# Reading a Helical Interface: A Minibinder on a RovC-like DNA-Binding Domain

## The two sequences

The target is a T6SS transcription factor RovC-like DNA-binding domain-containing protein from unclassified Sphingobium, and the sequence may be one domain of it. The binder is an 85-residue minibinder.

Target sequence: MIIDPGPDFPVPHALPGLQQLQQAEDGTHAVLFAGGRTIRLWLRGPQREPRTAFHLLDDPLFDERLRATSHARLWLRGTGGSATPQSDLSPFQAARFDLMLRLLDAHVDGATLRELAYLAYPAMPDLSATLWKASSERRGTHRLLTQALRLRDGDYRDLLRAG

Starting binder sequence: MIPLKEFMKKSISEQMEILIPLSKEALRIMEENGDKDEELRNFLISKLNLFQNSKASDFPNVEATKLSFRKVYVIIRFLKHKYAQ

Computed backbone of the complex, before any changes:
């Protein structure tokens, strides 16, 4: 991606997602990791233009480059794609992940499913063994723990693609 | 490790200070366990570089930034649980 930096374009070392930075006689070459993608930048010239310009190669990947340029522009302006609804955790999802992480912490420490149920359902009464085995709280806790274990085992990686 | 709710109450500066050592630890854990997920590794390297080379003033959209950092924190927490056995 070829960029002619304007006056408000970030200094190279402050680029969000910066992995590599190399000064050359023709400008600055940077490698960013932005929203799960590697982006190579060429920041042309030592001299800044009146406005930032993005140059798009008209090659077979033009439409992909256009989308990547839009994403990079939002990323560089500090909106980071985090305002994108599909890429971020909703308040409901965040509360659910917080609970699942608390269940995993207790599970590693040897908590029984019944002990975990008090984390998921704090108002659950002290049930007999028979009532516990038939309870909705037991089934709900088992489902939450199963989901937490799937996230632990690899499904948390899906969060990379959402952003 | 602090609860996610407590992490979300932190300032951007405090969140970056927390995430730097966690990101380094996550990368070390991946290497020690032979985790070959290059997408995850590149994500963590990128975030670590961002945290080490930025100030809070580099992020004018505070709410959007905290939501992005929350996602990094959640990913690291699950990664640590994966290899904590």
């Amino acid at each position: 991606m070829i960029i002619d930096p304007g006056p408000d374009f970030p200094v190279p070392h402050a680029l969000p997602g910066l992995q590599q930075l190399q000064q050359a006689e023709d400008g600055t070459h940077a490698v960013l990791f932005a929203g799960g993608r590697t982006i190579r930048l060429w920041l042309r010239g030592p001299q800044r233009e009146p406005r930032t310009a993005f140059h798009l190669l008209d090659d077979p990947l033009f439409d992909e480059r256009l989308r990547a340029t839009s994403h990079a522009r939002l990323w560089l302006r500090g909106t980071g794609g985090s305002a994108t609804p599909q890429s971020d955790l909703s308040p409901f999802q965040a509360a659910r992940f917080d609970l699942m992480l608390r269940l995993l912490d207790a599970h590693v420490d040897g908590a029984t499913l019944r002990e975990l149920a008090y984390l998921a359902y704090p108002a659950m009464p002290d049930l007999s063994a028979t009532l516990w085995k038939a309870s909705s709280e037991r089934r709900g806790t088992h489902r939450l723990l199963t989901q937490a274990l799937r996230l632990r085992d690899g499904d948390y990686r899906d969060l990379l693609r959402a952003g | 490790m602090i609860p996610l709710k407590e992490f979300m109450k932190k300032s951007i500066s405090e969140q970056m200070e927390i995430l730097i050592p966690l990101s380094k630890e996550a990368l070390r854990i991946m290497e020690e366990n032979g985790d070959k997920d290059e997408e995850l590794r590149n994500f963590l390297i990128s975030k670590l570089n961002l945290f080490q080379n930025s100030k809070a003033s580099d992020f004018p959209n505070v709410e959007a930034t905290k939501l992005s950092f929350r996602k990094v924190y959640v990913i690291i927490r699950f990664l640590k649980h994966k290899y904590a056995q």

Every structure and every change in binding described here is computed, not measured; whether any of these designs really binds is unknown.

## The site and the starting contacts

The target offers a nonpolar patch edged with charge. Phe97, Leu101, Leu104, Leu151, Tyr156, Leu159 and Leu160 supply the greasy surface. Asp98 and Asp105 add negative charge, while Arg152, Arg157 and Arg161 add positive charge.

The binder covers this patch mainly with helix 4. Its Phe78 sits in the middle, against Phe97, Leu101, Leu104, Leu151 and Tyr156, with Val74, Ile75 and Leu79 nearby. Around them, the Lys71 side chain hydrogen-bonds to the backbone of target Ser87 and Leu159, and Arg77 and His81 both engage Asp105. Helix 3 contributes Glu39, Leu40 and Phe43 near Leu160, the loop before it places Asp35 and Asp37 against Arg157, and Leu4 of helix 1 meets Asp98.

Each design below is compared with the incumbent, the best design so far.

## The polar rim of helix 4, and helix 3

The first design combines F43Y and R77Q, and the pair is predicted to be neutral for binding, so the incumbent stays. On helix 3, Tyr43 keeps Phe43's contact with target Leu160. On helix 4, Gln77 still rests on Leu101 but gives up Arg77's salt bridge with Asp105, as expected when a charged side chain becomes a neutral one. Binder Leu4 also gains contact with Phe97, which may help to offset that loss.

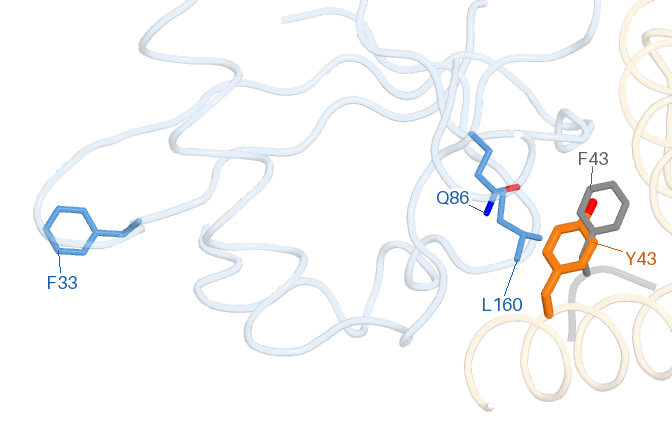
F43Y on the binder, with target residues Phe33, Gln86 and Leu160; the old side chain is gray, the new one orange and the target's residues blue. Here and below, any dashes link polar atoms that lie close in one sampled model; only those that persist from model to model count as bonds in the text.

The next design pairs K71H with R77Q, and it is predicted to impair binding; the incumbent stays. Lys71 loses its hydrogen bonds to the backbone of Ser87 and Leu159, and His71 lies against Ala162 instead. Gln77 again lacks the salt bridge to Asp105. Since R77Q also appears in the neutral pair above, the lost lysine is a plausible cause, though the two mutations are not separated here.

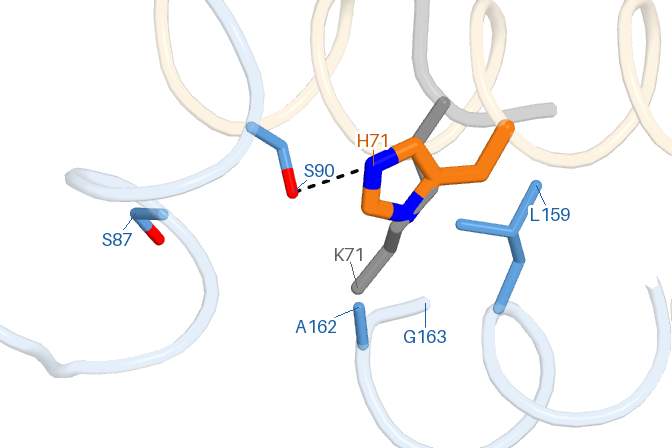
K71H on the binder, with target residues Ser87, Ser90, Leu159, Ala162 and Gly163.

H81R comes alone, and computed binding goes down. The incumbent is kept. His81, near the end of helix 4, touches Leu104, Asp105 and Arg152 and hydrogen-bonds to Asp105. Arg81 keeps the first and last of those packing contacts and forms a salt bridge with Asp105, while neighbouring Arg77 switches its own salt bridge from Asp105 to Asp98. On paper this looks like a fair exchange, so the contacts do not explain the drop.

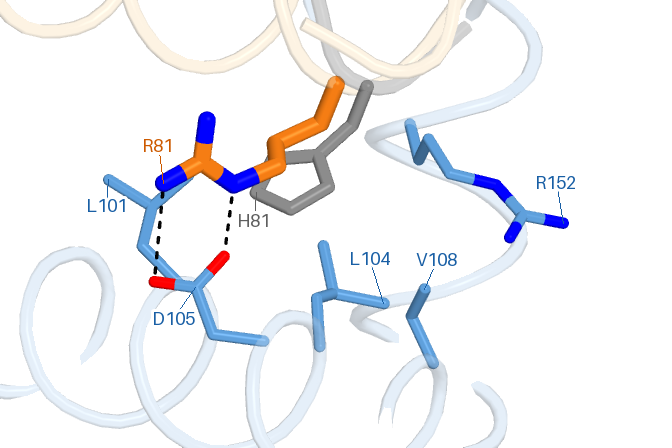
H81R on the binder, with target residues Leu101, Leu104, Asp105, Val108 and Arg152.

K47R, on helix 3, is predicted to be neutral, and the incumbent remains in place. Lys47 has no steady contact with the target, and Arg47 only grazes Gly36. The mutation keeps the positive charge at a position that does little in the interface, which probably accounts for the small effect.

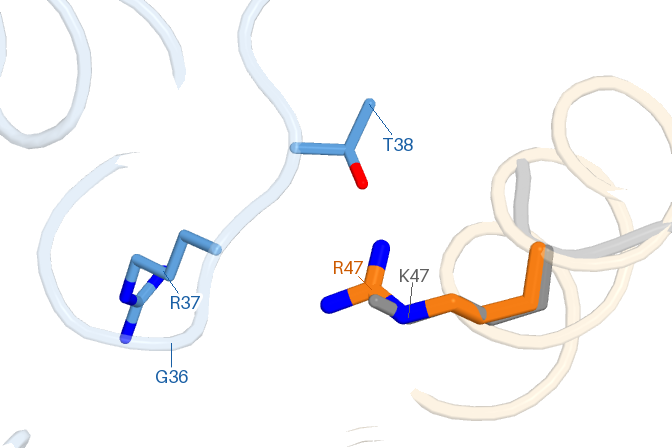
K47R, with the old binder laid onto the new pose, near target residues Gly36, Arg37 and Thr38.

## Helix 1 and the nonpolar face of helix 4

L4N and V74A together leave computed binding about where it was, and neither is carried forward. Asn4 still rests against Asp98, but the backbone hydrogen bond from position 4 is gone. Ala74 is smaller than Val74 and trades contact with Phe97 for a light brush with Leu101 and Leu159. Binder Arg70 also loses Leu89, while Phe78 gains Leu159 and Lys82 gains Tyr156. These gains may balance the losses.

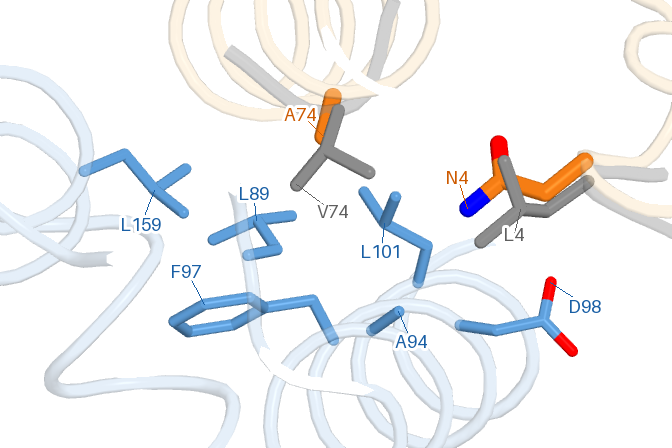
L4N and V74A on the binder, with target residues Leu89, Ala94, Phe97, Asp98, Leu101 and Leu159.

V74R and L79A are predicted to diminish binding strongly, and the incumbent stands. In the incumbent, Val74 lies on Phe97 and Leu79 on Tyr156. The model of the variant settles on no trustworthy bound arrangement, so its new contacts cannot be read. One likely problem is the charged, bulky arginine on a nonpolar surface; the shortened side chain at position 79 may also contribute.

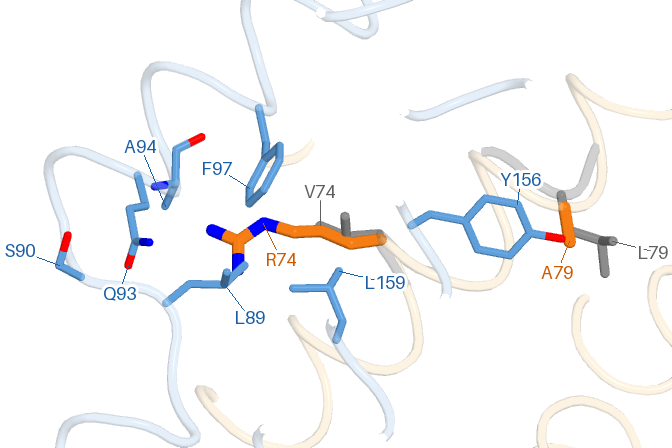
V74R and L79A, laid onto the earlier design's pose, with target residues Leu89, Ser90, Gln93, Ala94, Phe97, Tyr156 and Leu159.

L40Y with H81F is predicted to be deleterious, so the incumbent is unchanged. Tyr40, on helix 3, keeps Tyr156 and Leu160 and adds Arg157. Phe81 gathers more nonpolar contact, with Leu101 and Val108 joining Leu104, Asp105 and Arg152, but it cannot hydrogen-bond to Asp105 through its side chain. That lost polar partner may outweigh the added packing, though the pair does not show which mutation matters more.

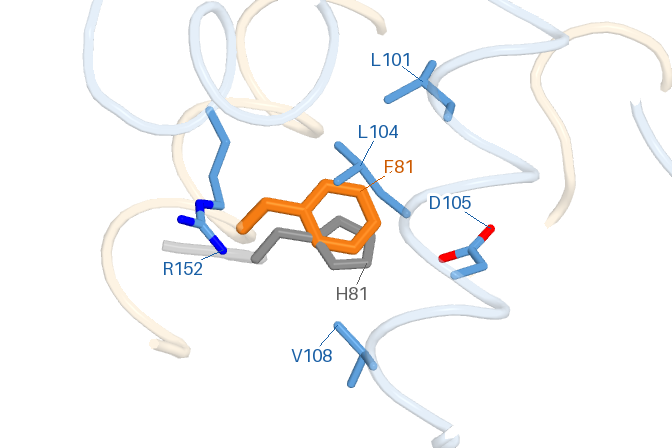
H81F on the binder, with target residues Leu101, Leu104, Asp105, Val108 and Arg152.

N42Y and Q85W are together predicted to be neutral, and the incumbent holds. Neither Asn42 on helix 3 nor its tyrosine replacement makes a steady contact. Gln85, in the tail after helix 4, only grazes Arg152, and Trp85 settles on nothing. Glu39 loses its salt bridge with Arg161 as the pose shifts, yet the prediction hardly moves; the contacts do not say why.

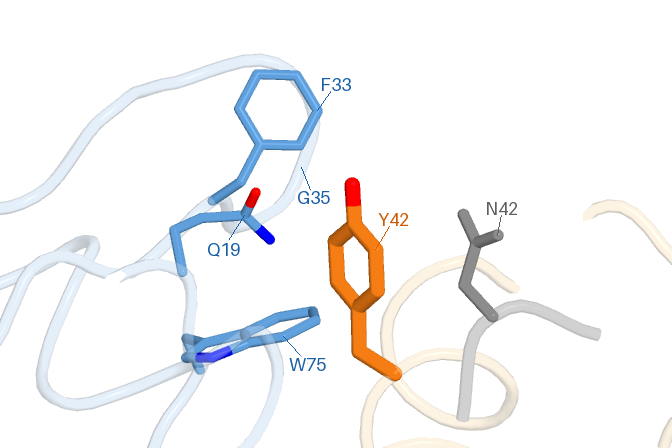
N42Y on the binder, with target residues Gln19, Phe33, Gly35 and Trp75.

## The two ends of helix 4

K82E is a single mutation near the end of helix 4, and it is predicted to boost binding by a large margin. It becomes the new incumbent. Lys82 rests on Arg152 but sits close to Arg157, which has the same charge. Glu82 reverses this: it forms a salt bridge with Arg157, hydrogen-bonds to Tyr156 and still contacts Arg152. Replacing repulsion with attraction is the likely reason. Nearby, Gln85 now packs against Arg152 and hydrogen-bonds to Asp153, while Leu4 loses its backbone hydrogen bond to Asp98.

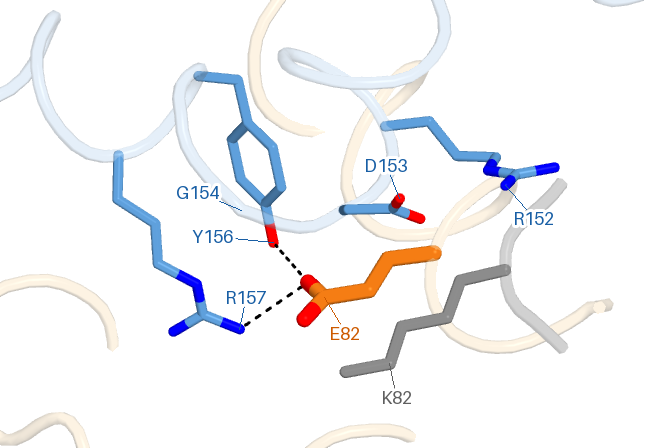
K82E on the binder, with target residues Arg152, Asp153, Gly154, Tyr156 and Arg157.

From here every design carries K82E. A64E, at the start of helix 4, is predicted to be neutral, and the incumbent stays. Binder Ala64 touches target Pro50; its glutamate replacement instead forms a salt bridge with target Arg65. Binder Lys47 also pairs with the target's own Glu64. These additions come with a shifted pose, and the contacts do not show why they bring no net gain.

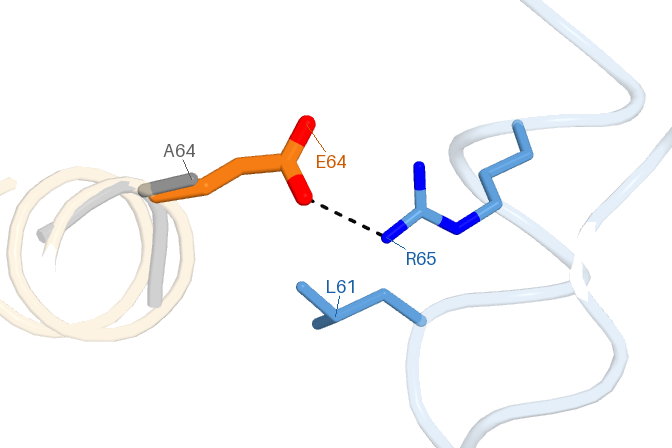
A64E, with the old binder laid onto the new pose, near target residues Leu61 and Arg65.

Q85K barely alters computed binding, and the incumbent is retained. Gln85 hydrogen-bonds to Arg152 and Asp153. Lys85 gains a salt bridge with Asp153 but brings its positive charge close to that of Arg152. Attraction on one side and repulsion on the other probably cancel.

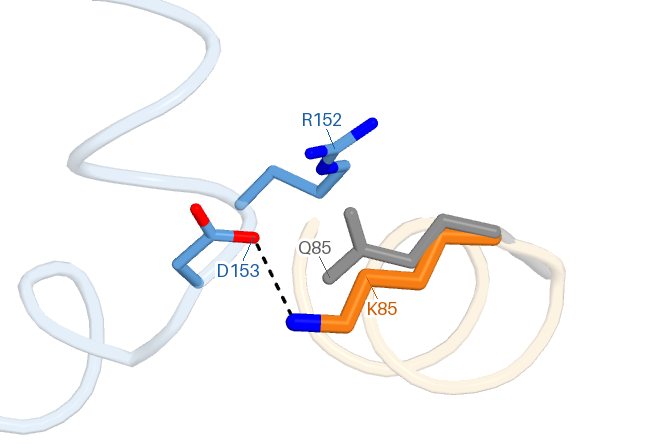
Q85K, with the old binder laid onto the new pose, near target residues Arg152 and Asp153.

## The centre of helix 4, and its neighbours

K71H and F78W, taken together, send computed binding sharply down, and the incumbent stays. His71 swaps the hydrogen bonds to Ser87 and Leu159 for one to the backbone of Leu160. Trp78 keeps Leu101, Leu104, Leu151 and Tyr156, loses Phe97, and spreads onto Met100, Ala148, Arg152 and Leu160. Meanwhile Glu39, Leu40 and Phe43 all lose their packing on Leu160. The larger tryptophan may push helix 3 away from that residue, but the histidine could share the blame.

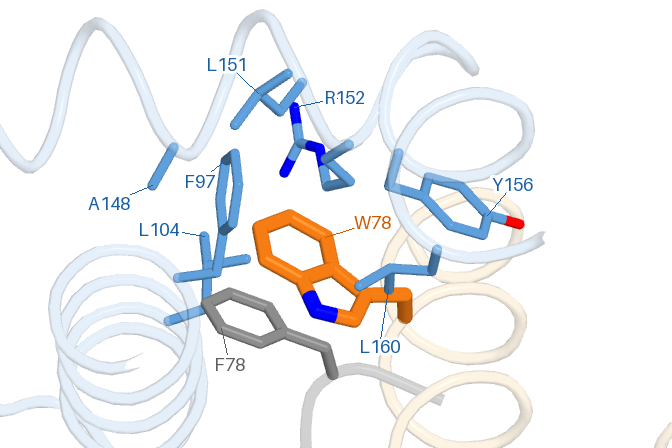
F78W on the binder, with target residues Phe97, Leu104, Ala148, Leu151, Arg152, Tyr156 and Leu160.

F59R and H81Q are predicted to be neutral as a pair, and the incumbent is kept. Phe59, in the loop before helix 4, leans on Pro7 and Arg48, whereas Arg59 finds no steady partner. Gln81 loses the packing on Leu104 and Asp105 but retains the hydrogen bond to Asp105 and contact with Arg152. Keeping that polar link may soften the change.

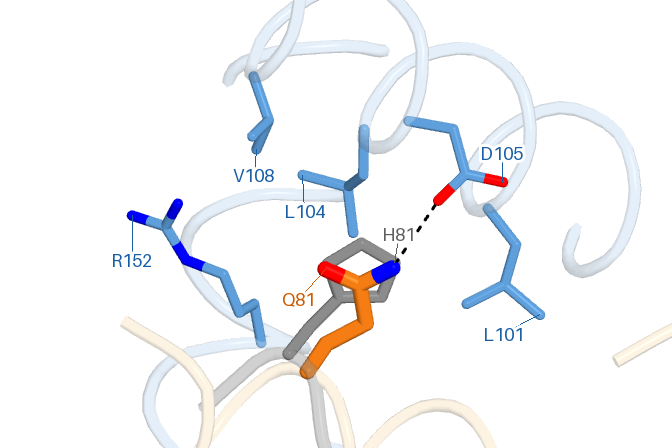
H81Q on the binder, with target residues Leu101, Leu104, Asp105, Val108 and Arg152.

K71E and I75V are predicted to impair binding, and the incumbent remains. Glu71 loses the hydrogen bonds to the backbone of Ser87 and Leu159 and lies near Asp88, which has the same charge. Val75, one carbon smaller than isoleucine, keeps Tyr156 but drops Leu159. The charge clash is a reasonable suspect, although the smaller side chain may also cost something.

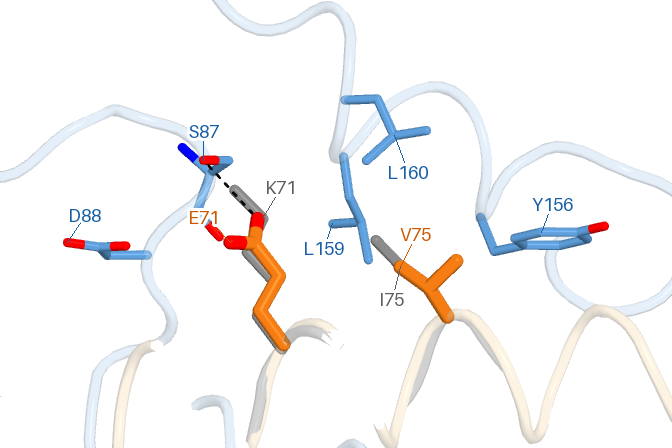
K71E and I75V, with the old binder laid onto the new pose, near target residues Ser87, Asp88, Tyr156, Leu159 and Leu160.

F43Y and L50F, both on helix 3, are together predicted to improve binding, and they join K82E in the new incumbent. Tyr43 keeps the contact with Leu160. Leu50 only skims Pro7, Phe9, Val11 and Arg48, whereas Phe50 packs against Ala14. The larger aromatic side chain may make firmer nonpolar contact there. F43Y is also in the first, neutral pair, which points towards L50F, but no design tests either mutation alone.

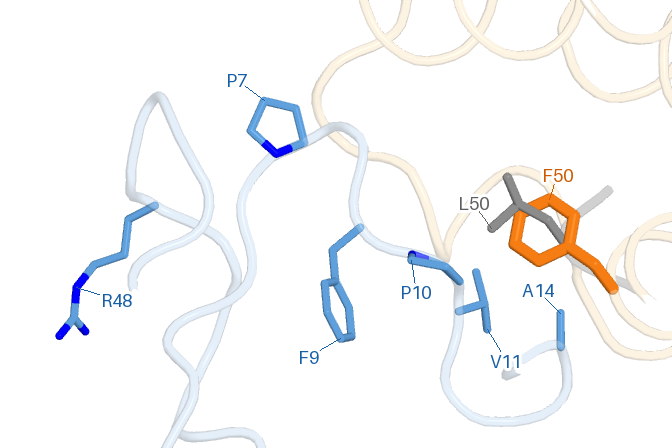
L50F on the binder, with target residues Pro7, Phe9, Pro10, Val11, Ala14 and Arg48.

The best design overall therefore carries F43Y, L50F and K82E, and its computed binding is far better than that of the starting design.

Final binder sequence: MIPLKEFMKKSISEQMEILIPLSKEALRIMEENGDKDEELRNYLISKLNFFQNSKASDFPNVEATKLSFRKVYVIIRFLKHEYAQ

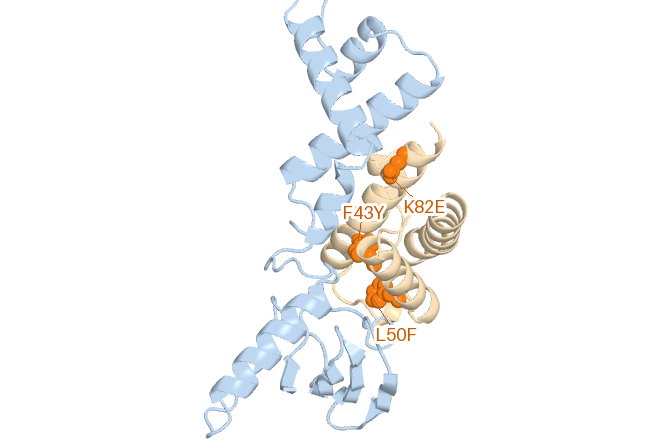
The whole final complex, with the target in pale blue, the binder in pale orange and the side chains that differ from the start shown as orange spheres.

## What this target wants from a binder

The clearest lesson is at position 82. Next to Arg157 and Tyr156, the predictions favor an acidic side chain over a basic one, and K82E shows this on its own. Asp35, Asp37 and Glu39 fit the same pattern, meeting Arg157 and Arg161 in the final model, though none of them is tested directly.

The centre of helix 4 should stay nonpolar and well fitted. Phe78 fills the middle of the patch, and the design with tryptophan there fares far worse, though alongside K71H. Val74 seems to tolerate alanine in company with L4N, while the design combining arginine there with L79A does very badly.

Lysine looks best at position 71, where its side chain reaches the backbone of Ser87 and Leu159. Every design that replaces it is predicted to be worse, but always with a second mutation present. At position 81, facing Asp105, histidine is the safe choice: arginine alone is worse, phenylalanine is worse alongside L40Y, and glutamine is neutral alongside F59R. A charge partner for Asp105 is evidently not enough by itself.

On helix 3, an aromatic side chain at position 43 suits Leu160, and phenylalanine at position 50 is a promising way to reach Ala14. Positions 42, 47, 64 and 85 appear forgiving, so they offer little leverage in these predictions. What to avoid is positive charge beside Arg157, negative charge near Asp88, and bulk or charge forced into the nonpolar centre.